Side-chain substitutions in a nanobody against an ArnR1-like protein

The target is an ArnR1-like winged helix-turn-helix domain-containing protein from Criblamydiaceae, or possibly one domain of it.

Target sequence: MGKDTKDTKFMLALYDMANERGDIYMPISRYEVGKKIALQDRGVNAICKLLVQANFIRKEDEELVYLTEHGFSLVKNLRKLS

Starting nanobody (VHH), numbered sequentially along the chain: DVQLVESGGGLVQAGGSLGLSCAASGTLSSFSFMGWYRQAPGKQREMVATSDNDGGTFYADSAKGRFTISRDNAKNTVYLQMNSLKPEDTAVYYCNYIEFREGYTMLTYWGQGTQVTVSS

Backbone model:
């Protein structure tokens, strides 16, 4: 994995955590995803704002986020580059 | 840098159709999403439709069944055919280009926007 952006680490971790629970679209605590990639809550919130705007994730509530089909396409493409 | 040129907006009656196009130029990535987002007055910008390099297409629920996105990779151009237009579709439509360069920086580019107005 070359020089990371926090955006792509967040997307990959969200996918992995949801997939481990049997549903790649499962809502996951954004702050639990942040802990997985060593990102503080403030950084998580900034990243999620951008990812929601791009429709790679959606908010279910103030804490939970989930992948969209658009976001899953991003994950698949990121895996091809790694 | 990436530059985006949109065209095709305008005024149309409800039930009508419009086609939008957006040509990208500059230093383009082999891994990108191109598509259309829209922003109505007083609302946040929202995705309408996007397409990846591999023919994948993705639609907002409000667009499914009425709008069709297509992409010509040889021309680096994305098209949005909008049918069965409703007054609720009135917005500025923005072309969007999102790329992922080797080394994982996500870069987002926006066009100037083109107004679509659907009268009742």
């Amino acid at each position: 994995m070359g020089k990371d952006t926090k955006d792509t680490k967040f997307m990959l971790a969200l996918y992995d955590m949801a997939n481990e629970r049997g549903d790649i679209y499962m809502p996951i605590s954004r702050y639990e995803v942040g802990k997985k990639i060593a990102l503080q809550d403030r950084g998580v919130n900034a990243i999620c704002k951008l990812l929601v705007q791009a429709n790679f994730i959606r908010k279910e509530d103030e804490e939970l986020v989930y992948l969209t089909e658009h976001g899953f396409s991003l994950v698949k493409n990121l895996r091809k580059l790694s | 840098d990436v530059q985006l040129v949109e065209s095709g907006g305008g005024l149309v009656q409800a039930g009508g159709s419009l086609g939008l196009s957006c040509a990208a130029s500059g230093t383009l990535s082999s891994f990108s999403f191109m598509g259309w987002y829209r922003q109505a007055p007083g609302k946040q910008r929202e995705m309408v439709a996007t397409s990846d390099n591999d023919g994948g297409t993705f639609y907002a629920d409000s667009a499914k069944g009425r709008f069709t996105i297509s992409r010509d990779n040889a021309k680096n151009t994305v098209y949005l055919q909008m049918n069965s237009l409703k007054p609720e579709d009135t917005a500025v439509y923005y072309c969007n280009y999102i790329e992922f360069r080797e080394g994982y920086t996500m870069l987002t580019y926006w066009g100037q926007g083109t107004q679509v107005t659907v009268s009742s």

All structures and effects on binding described here come from computational prediction, not from experiment.

The first round changes F to N at position 58, in the binder's CDR2, and the variant is predicted to bind worse. The original ring lies against target E69, H70 and S73, whereas the asparagine variant cannot be placed reliably on the target. A small polar amide is probably a poor replacement for this nonpolar cover. The starting nanobody remains the working design.

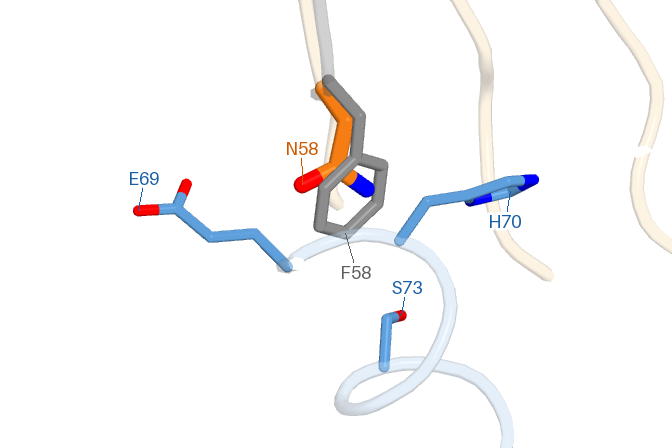
F to N at binder position 58 beside target E69, H70 and S73, with the old side chain gray, the new one orange and target residues blue. The close-ups each come from a single predicted structure, whose polar contacts are dashed; the text follows the consensus of the predictions, so the two can differ.

Round two combines F to G at position 33, in CDR1, with F to T at position 100, in CDR3. Predicted binding is far worse. Binder F33 rests against target F56, H70, S73 and L74, and binder F100 also meets L74. Without these rings no dependable complex emerges, plausibly because a hydrophobic patch is left uncovered, although the loss cannot be divided between the substitutions. Neither is kept.

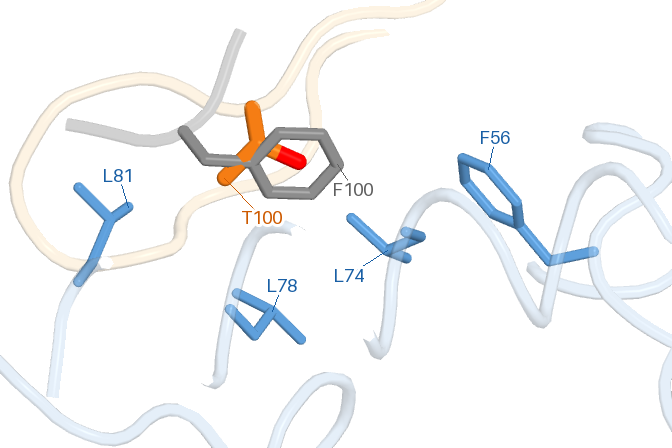
F to T at binder position 100, with target F56, L74, L78 and L81.

With F to V at position 58, the third round is predicted to bind about as well as the working design. Valine holds on to target E69 and H70 but no longer reaches S73. Elsewhere, binder D52 meets target N77, binder M106 meets target A54, and binder K64 forms a salt bridge with target E69. Nonpolar character thus seems to matter more at position 58 than the ring itself. With no net gain, phenylalanine stays.

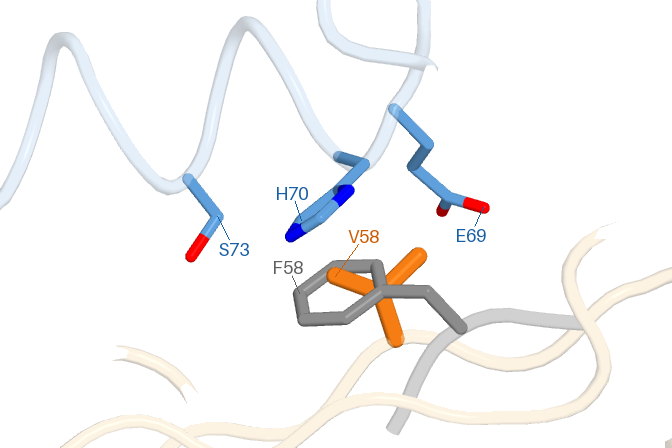
F to V at binder position 58, with target E69, H70 and S73.

The fourth round pairs F to Q at position 33 with F to N at position 58, and the model expects far worse binding. Both rings flank target H70 and S73, and their replacement by amides leaves no credible pose. Since N58 alone costs less, glutamine probably adds to the damage by bringing a polar group to target F56 and L74. The pair is discarded.

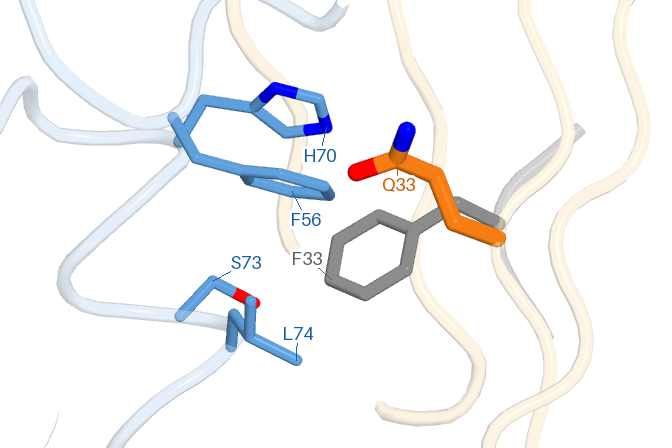
F to Q at binder position 33, with the variant laid onto the earlier design's pose near target F56, H70, S73 and L74.

Round five introduces Y to E at position 104 and T to D at position 105, with essentially no change in predicted binding. Both original CDR3 residues only graze target T5. The glutamate brushes target K3 and T5, while the aspartate sits near the like charge of target D7. A weak attraction and a repulsion may cancel, or these peripheral positions may simply contribute little. The working design is unchanged.

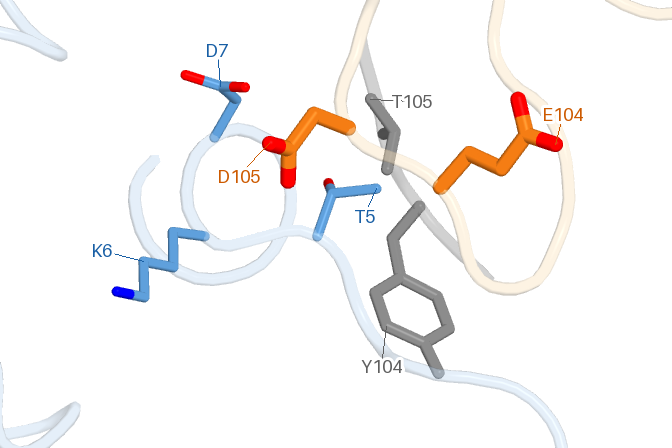
Y to E at binder position 104 and T to D at position 105, with the old binder laid onto the new pose beside target T5, K6 and D7.

In round six, F to Q at position 58 accompanies F to M at position 100, and the variant is predicted to bind far worse. The ring contacts with target E69, H70, S73 and L74 give way to an uncertain placement. Glutamine may share the drawback of asparagine at position 58, and flexible methionine may cover target L74 less well than a ring. Their effects are not separated, and both are dropped.

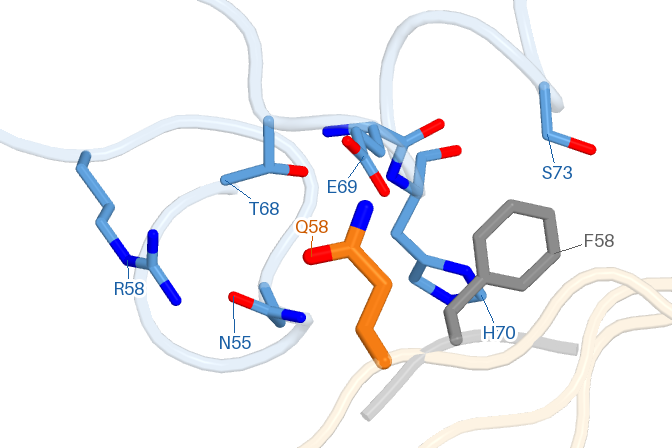
F to Q at binder position 58, with target N55, R58, T68, E69, H70 and S73.

Far worse binding is predicted for round seven, which changes F to K at position 58. Although lysine could in principle pair with target E69, the model finds no convincing arrangement to replace the ring's contacts with E69, H70 and S73. Partly burying a charge is probably too costly here, consistent with valine being the only replacement tolerated. Phenylalanine is retained.

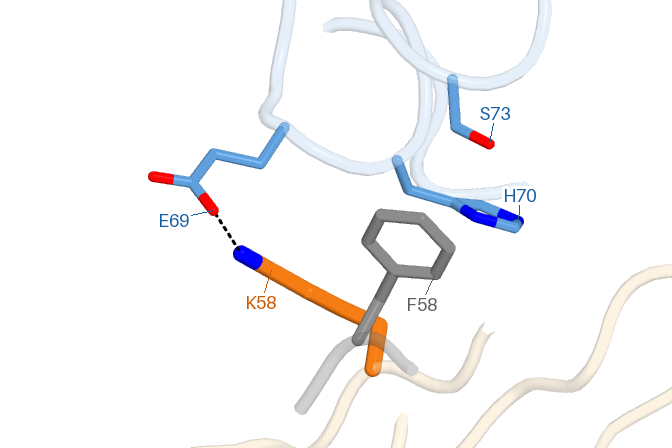
F to K at binder position 58, with target E69, H70 and S73.

Round eight changes M to N at position 106, in CDR3, and is also predicted to bind far worse. Methionine leans on the ring of target F56, and with asparagine the complex is no longer well defined. The shorter, polar side chain presumably cannot supply the same hydrophobic contact, so methionine stays.

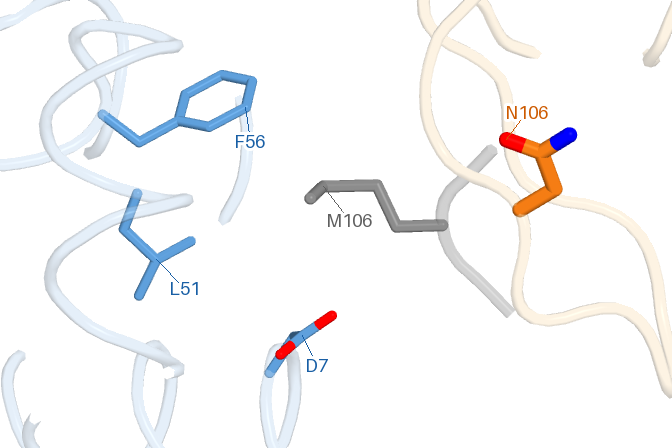
M to N at binder position 106, with the variant laid onto the earlier design's pose near target D7, L51 and F56.

The ninth round makes the substitution T to G at position 105, which is predicted to bind better. Threonine only skims target T5, whereas glycine lies lightly against both T5 and D7, and binder E102 gains a contact with target M1. Removing a branched side chain may let CDR3 settle more comfortably beside the target's N-terminus, without the charge that aspartate placed near D7. G105 enters the working design.

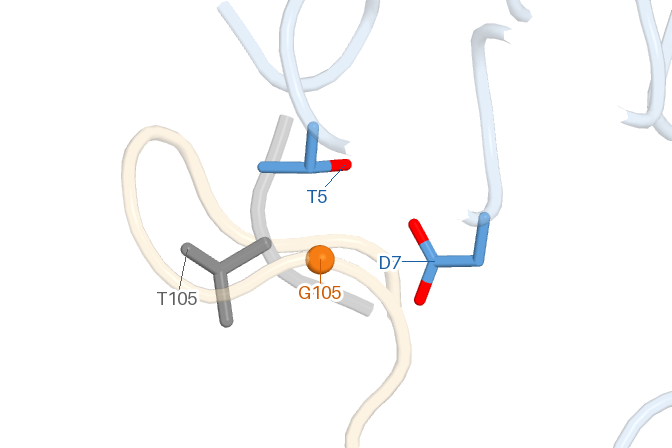
T to G at binder position 105, with target T5 and D7.

Round ten changes E to V at position 102 and leaves predicted binding about the same. The glutamate's contact with target M1 disappears, and valine finds no lasting partner. That contact therefore appears dispensable and is unlikely to account for the preceding gain. The substitution is not adopted.

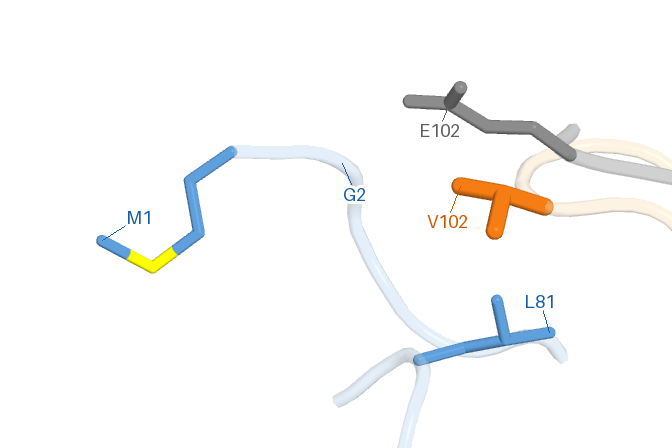
E to V at binder position 102, with target M1, G2 and L81.

For round eleven, G to N at position 103 and Y to N at position 104, the prediction is worse binding. Binder G103 loses its faint contacts with target M1 and T5, while position 104 still grazes T5. Such small differences hardly explain the result. The loop may rely on glycine's flexibility at position 103, but that substitution is not tested alone. Both are set aside.

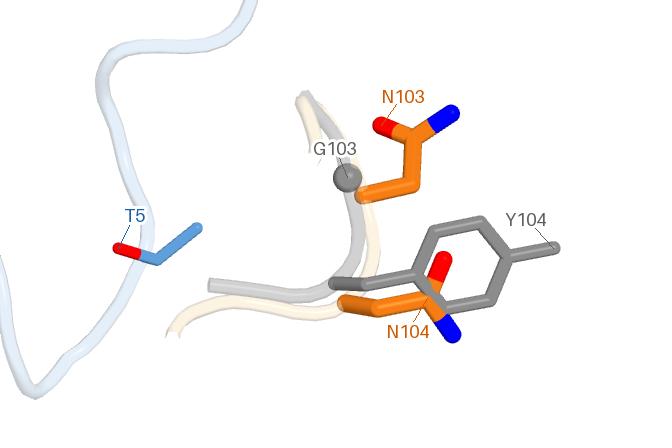
G to N at binder position 103 and Y to N at position 104, with target T5.

In round twelve, F to L at position 33 gives a variant predicted to bind far worse. The ring spans target F56, H70, S73 and L74, and with leucine the nanobody has no trustworthy placement. Leucine is hydrophobic but smaller and branched, which suggests that shape matters in these surroundings as well as polarity. The working design keeps F33.

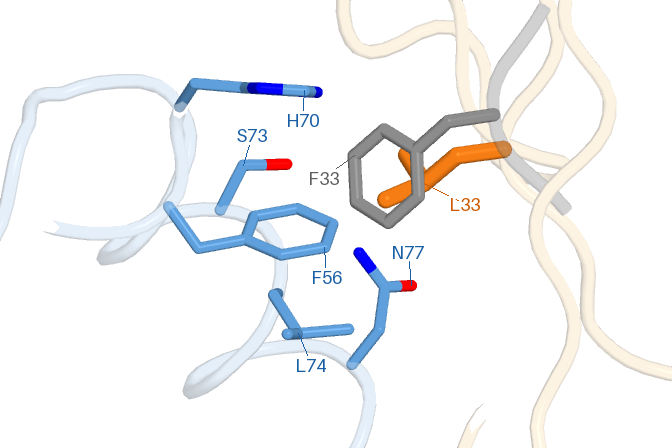
F to L at binder position 33, with target F56, H70, S73, L74 and N77.

Round thirteen joins F to S at position 33 with G to R at position 103, and computed binding is again far worse. Serine offers little to cover target F56 and L74, and arginine adds bulk and charge where glycine passes close to target M1 and T5. Either could account for the unresolved pose, and neither is carried forward.

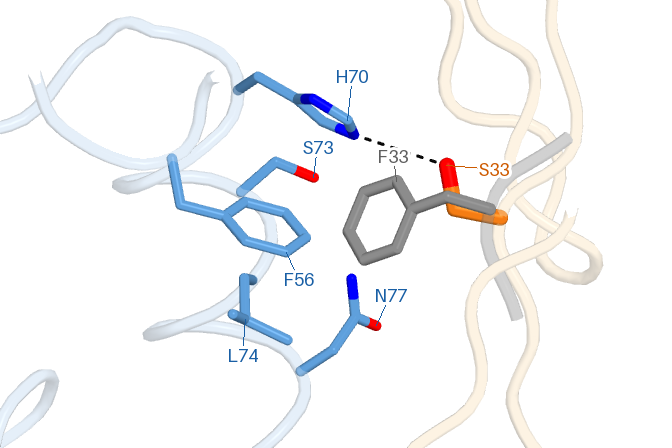
F to S at binder position 33, with target F56, H70, S73, L74 and N77.

Round fourteen combines F to L at position 33 with I to T at position 98, in CDR3. This variant is predicted to bind far better, and the nanobody shifts on the target. Leucine keeps target F56 and H70, gives up S73 and L74, and gains N55. Threonine touches target A54 as well as F56, which isoleucine already contacted. Binder F31 now reaches target F56 and S73, taking over part of the surface that F33 covered. Framework residue Y37 leaves target A54 and moves its hydrogen bond from that residue's backbone to the backbone of target Q53, while binder D52 loses its hydrogen bond to target S73.

The only difference from round twelve is T98, so threonine is what makes leucine favorable in the model. The two smaller side chains may together make room for a new fit around target F56. Whether T98 would help with F33 still present is untested. Both substitutions join the working design.

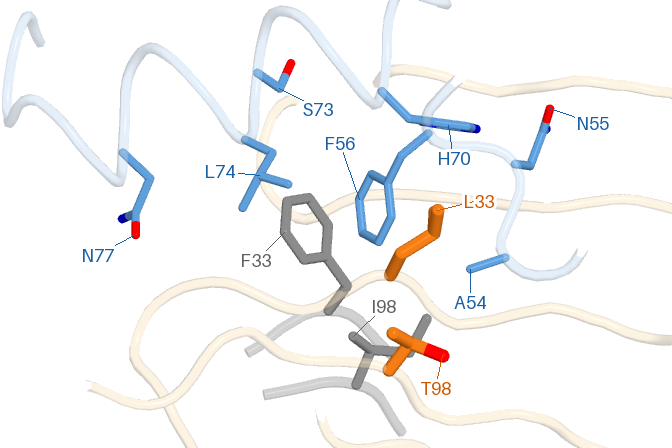
F to L at binder position 33 and I to T at position 98, with target A54, N55, F56, H70, S73, L74 and N77.

Round fifteen brings N to S at position 53, in CDR2, and Y to E at position 104, and the model expects better binding. Binder position 53 has no stable target contact before or after, position 104 continues to brush target T5, and binder M106 loses its contact with target F56. These contacts do not explain the improvement, and neither substitution can be credited alone, especially as E104 was part of a neutral pair in round five. Both are kept.

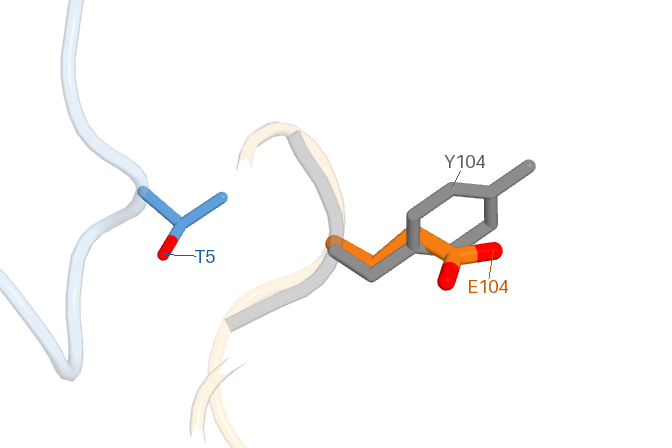
Y to E at binder position 104, with target T5.

Predicted binding hardly moves in round sixteen, which changes S to D at position 30, in CDR1. Neither side chain engages the target consistently, so the added charge probably faces solvent. Binder T50 gains a contact with target H70 without evident benefit, and serine remains.

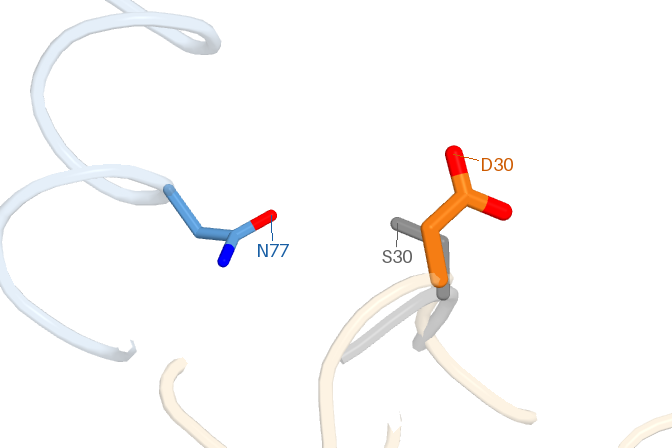
S to D at binder position 30, with target N77.

Round seventeen makes S to P at position 51 and G to L at position 103, and the variant is predicted to bind far worse. Binder S51 lightly touches target H70 and binder G103 grazes target T5, but the variant has no reliable pose. Proline could distort the backbone between binder T50 and D52, while leucine could hinder a CDR3 turn that suits glycine. The two possibilities cannot be distinguished, and the pair is dropped.

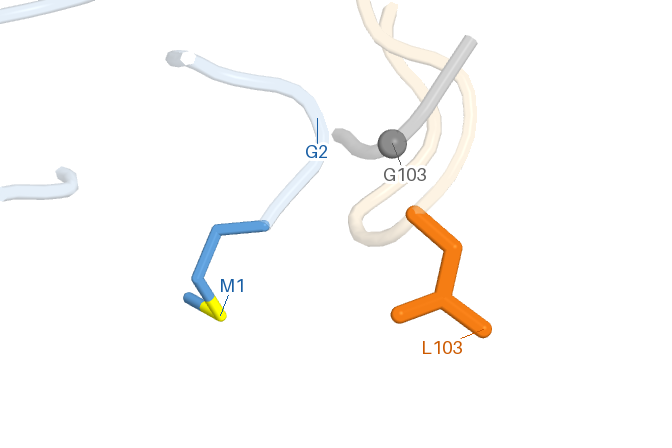
G to L at binder position 103, with target M1 and G2.

The best design overall is the working design from round fifteen, which carries L33, S53, T98, E104 and G105. It is predicted to bind far better than the starting nanobody, with a confidently modelled interface.

Final sequence: DVQLVESGGGLVQAGGSLGLSCAASGTLSSFSLMGWYRQAPGKQREMVATSDSDGGTFYADSAKGRFTISRDNAKNTVYLQMNSLKPEDTAVYYCNYTEFREGEGMLTYWGQGTQVTVSS

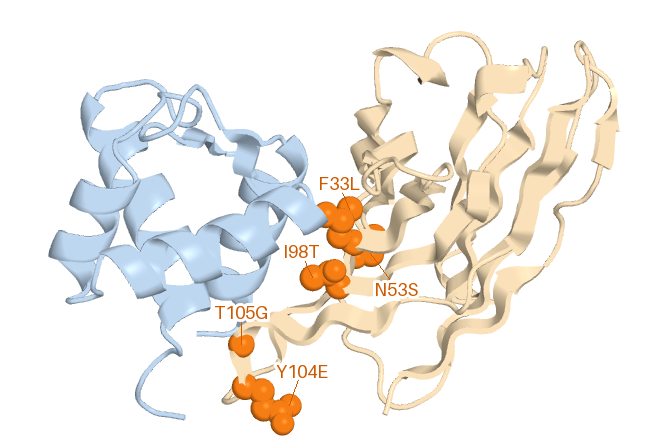
The final complex, with the target pale blue, the binder pale orange and the side chains that differ from the start as orange spheres.

For this target, the predictions favor a largely hydrophobic surface fitted around the loop residue F56 and the neighboring helices. In the final model, binder F31, L33, T98 and F100 surround target F56. Binder F31 extends to target S73, L74 and N77, and binder F100 to target D7, T8, L51, L74 and L78, so both positions appear suited to large aromatic side chains. Leucine at position 33 is favored together with threonine at 98, but not with isoleucine. Position 106 appears to need a long nonpolar side chain: methionine lies against target L50 and L51, while its backbone hydrogen-bonds to target D7. Position 58, where phenylalanine ends up against target R58, favored nonpolar residues in the starting pose.

Polar groups and framework contacts complete the modelled interface. Binder T50 hydrogen-bonds to target N55 and H70, binder D52 to target H70, and binder Y37 to the backbone of target Q53, while binder M47 and W110 rest against target N55 and Q53, respectively. Glycine is favored at binder position 105, and positions 30 and 102 tolerate the changes tried. The predictions argue against polar or charged replacements at binder positions 58 and 106. Less directly, because these changes were made only in pairs, they also discourage tiny or polar residues at position 33, proline at 51, and the loss of F100 or G103.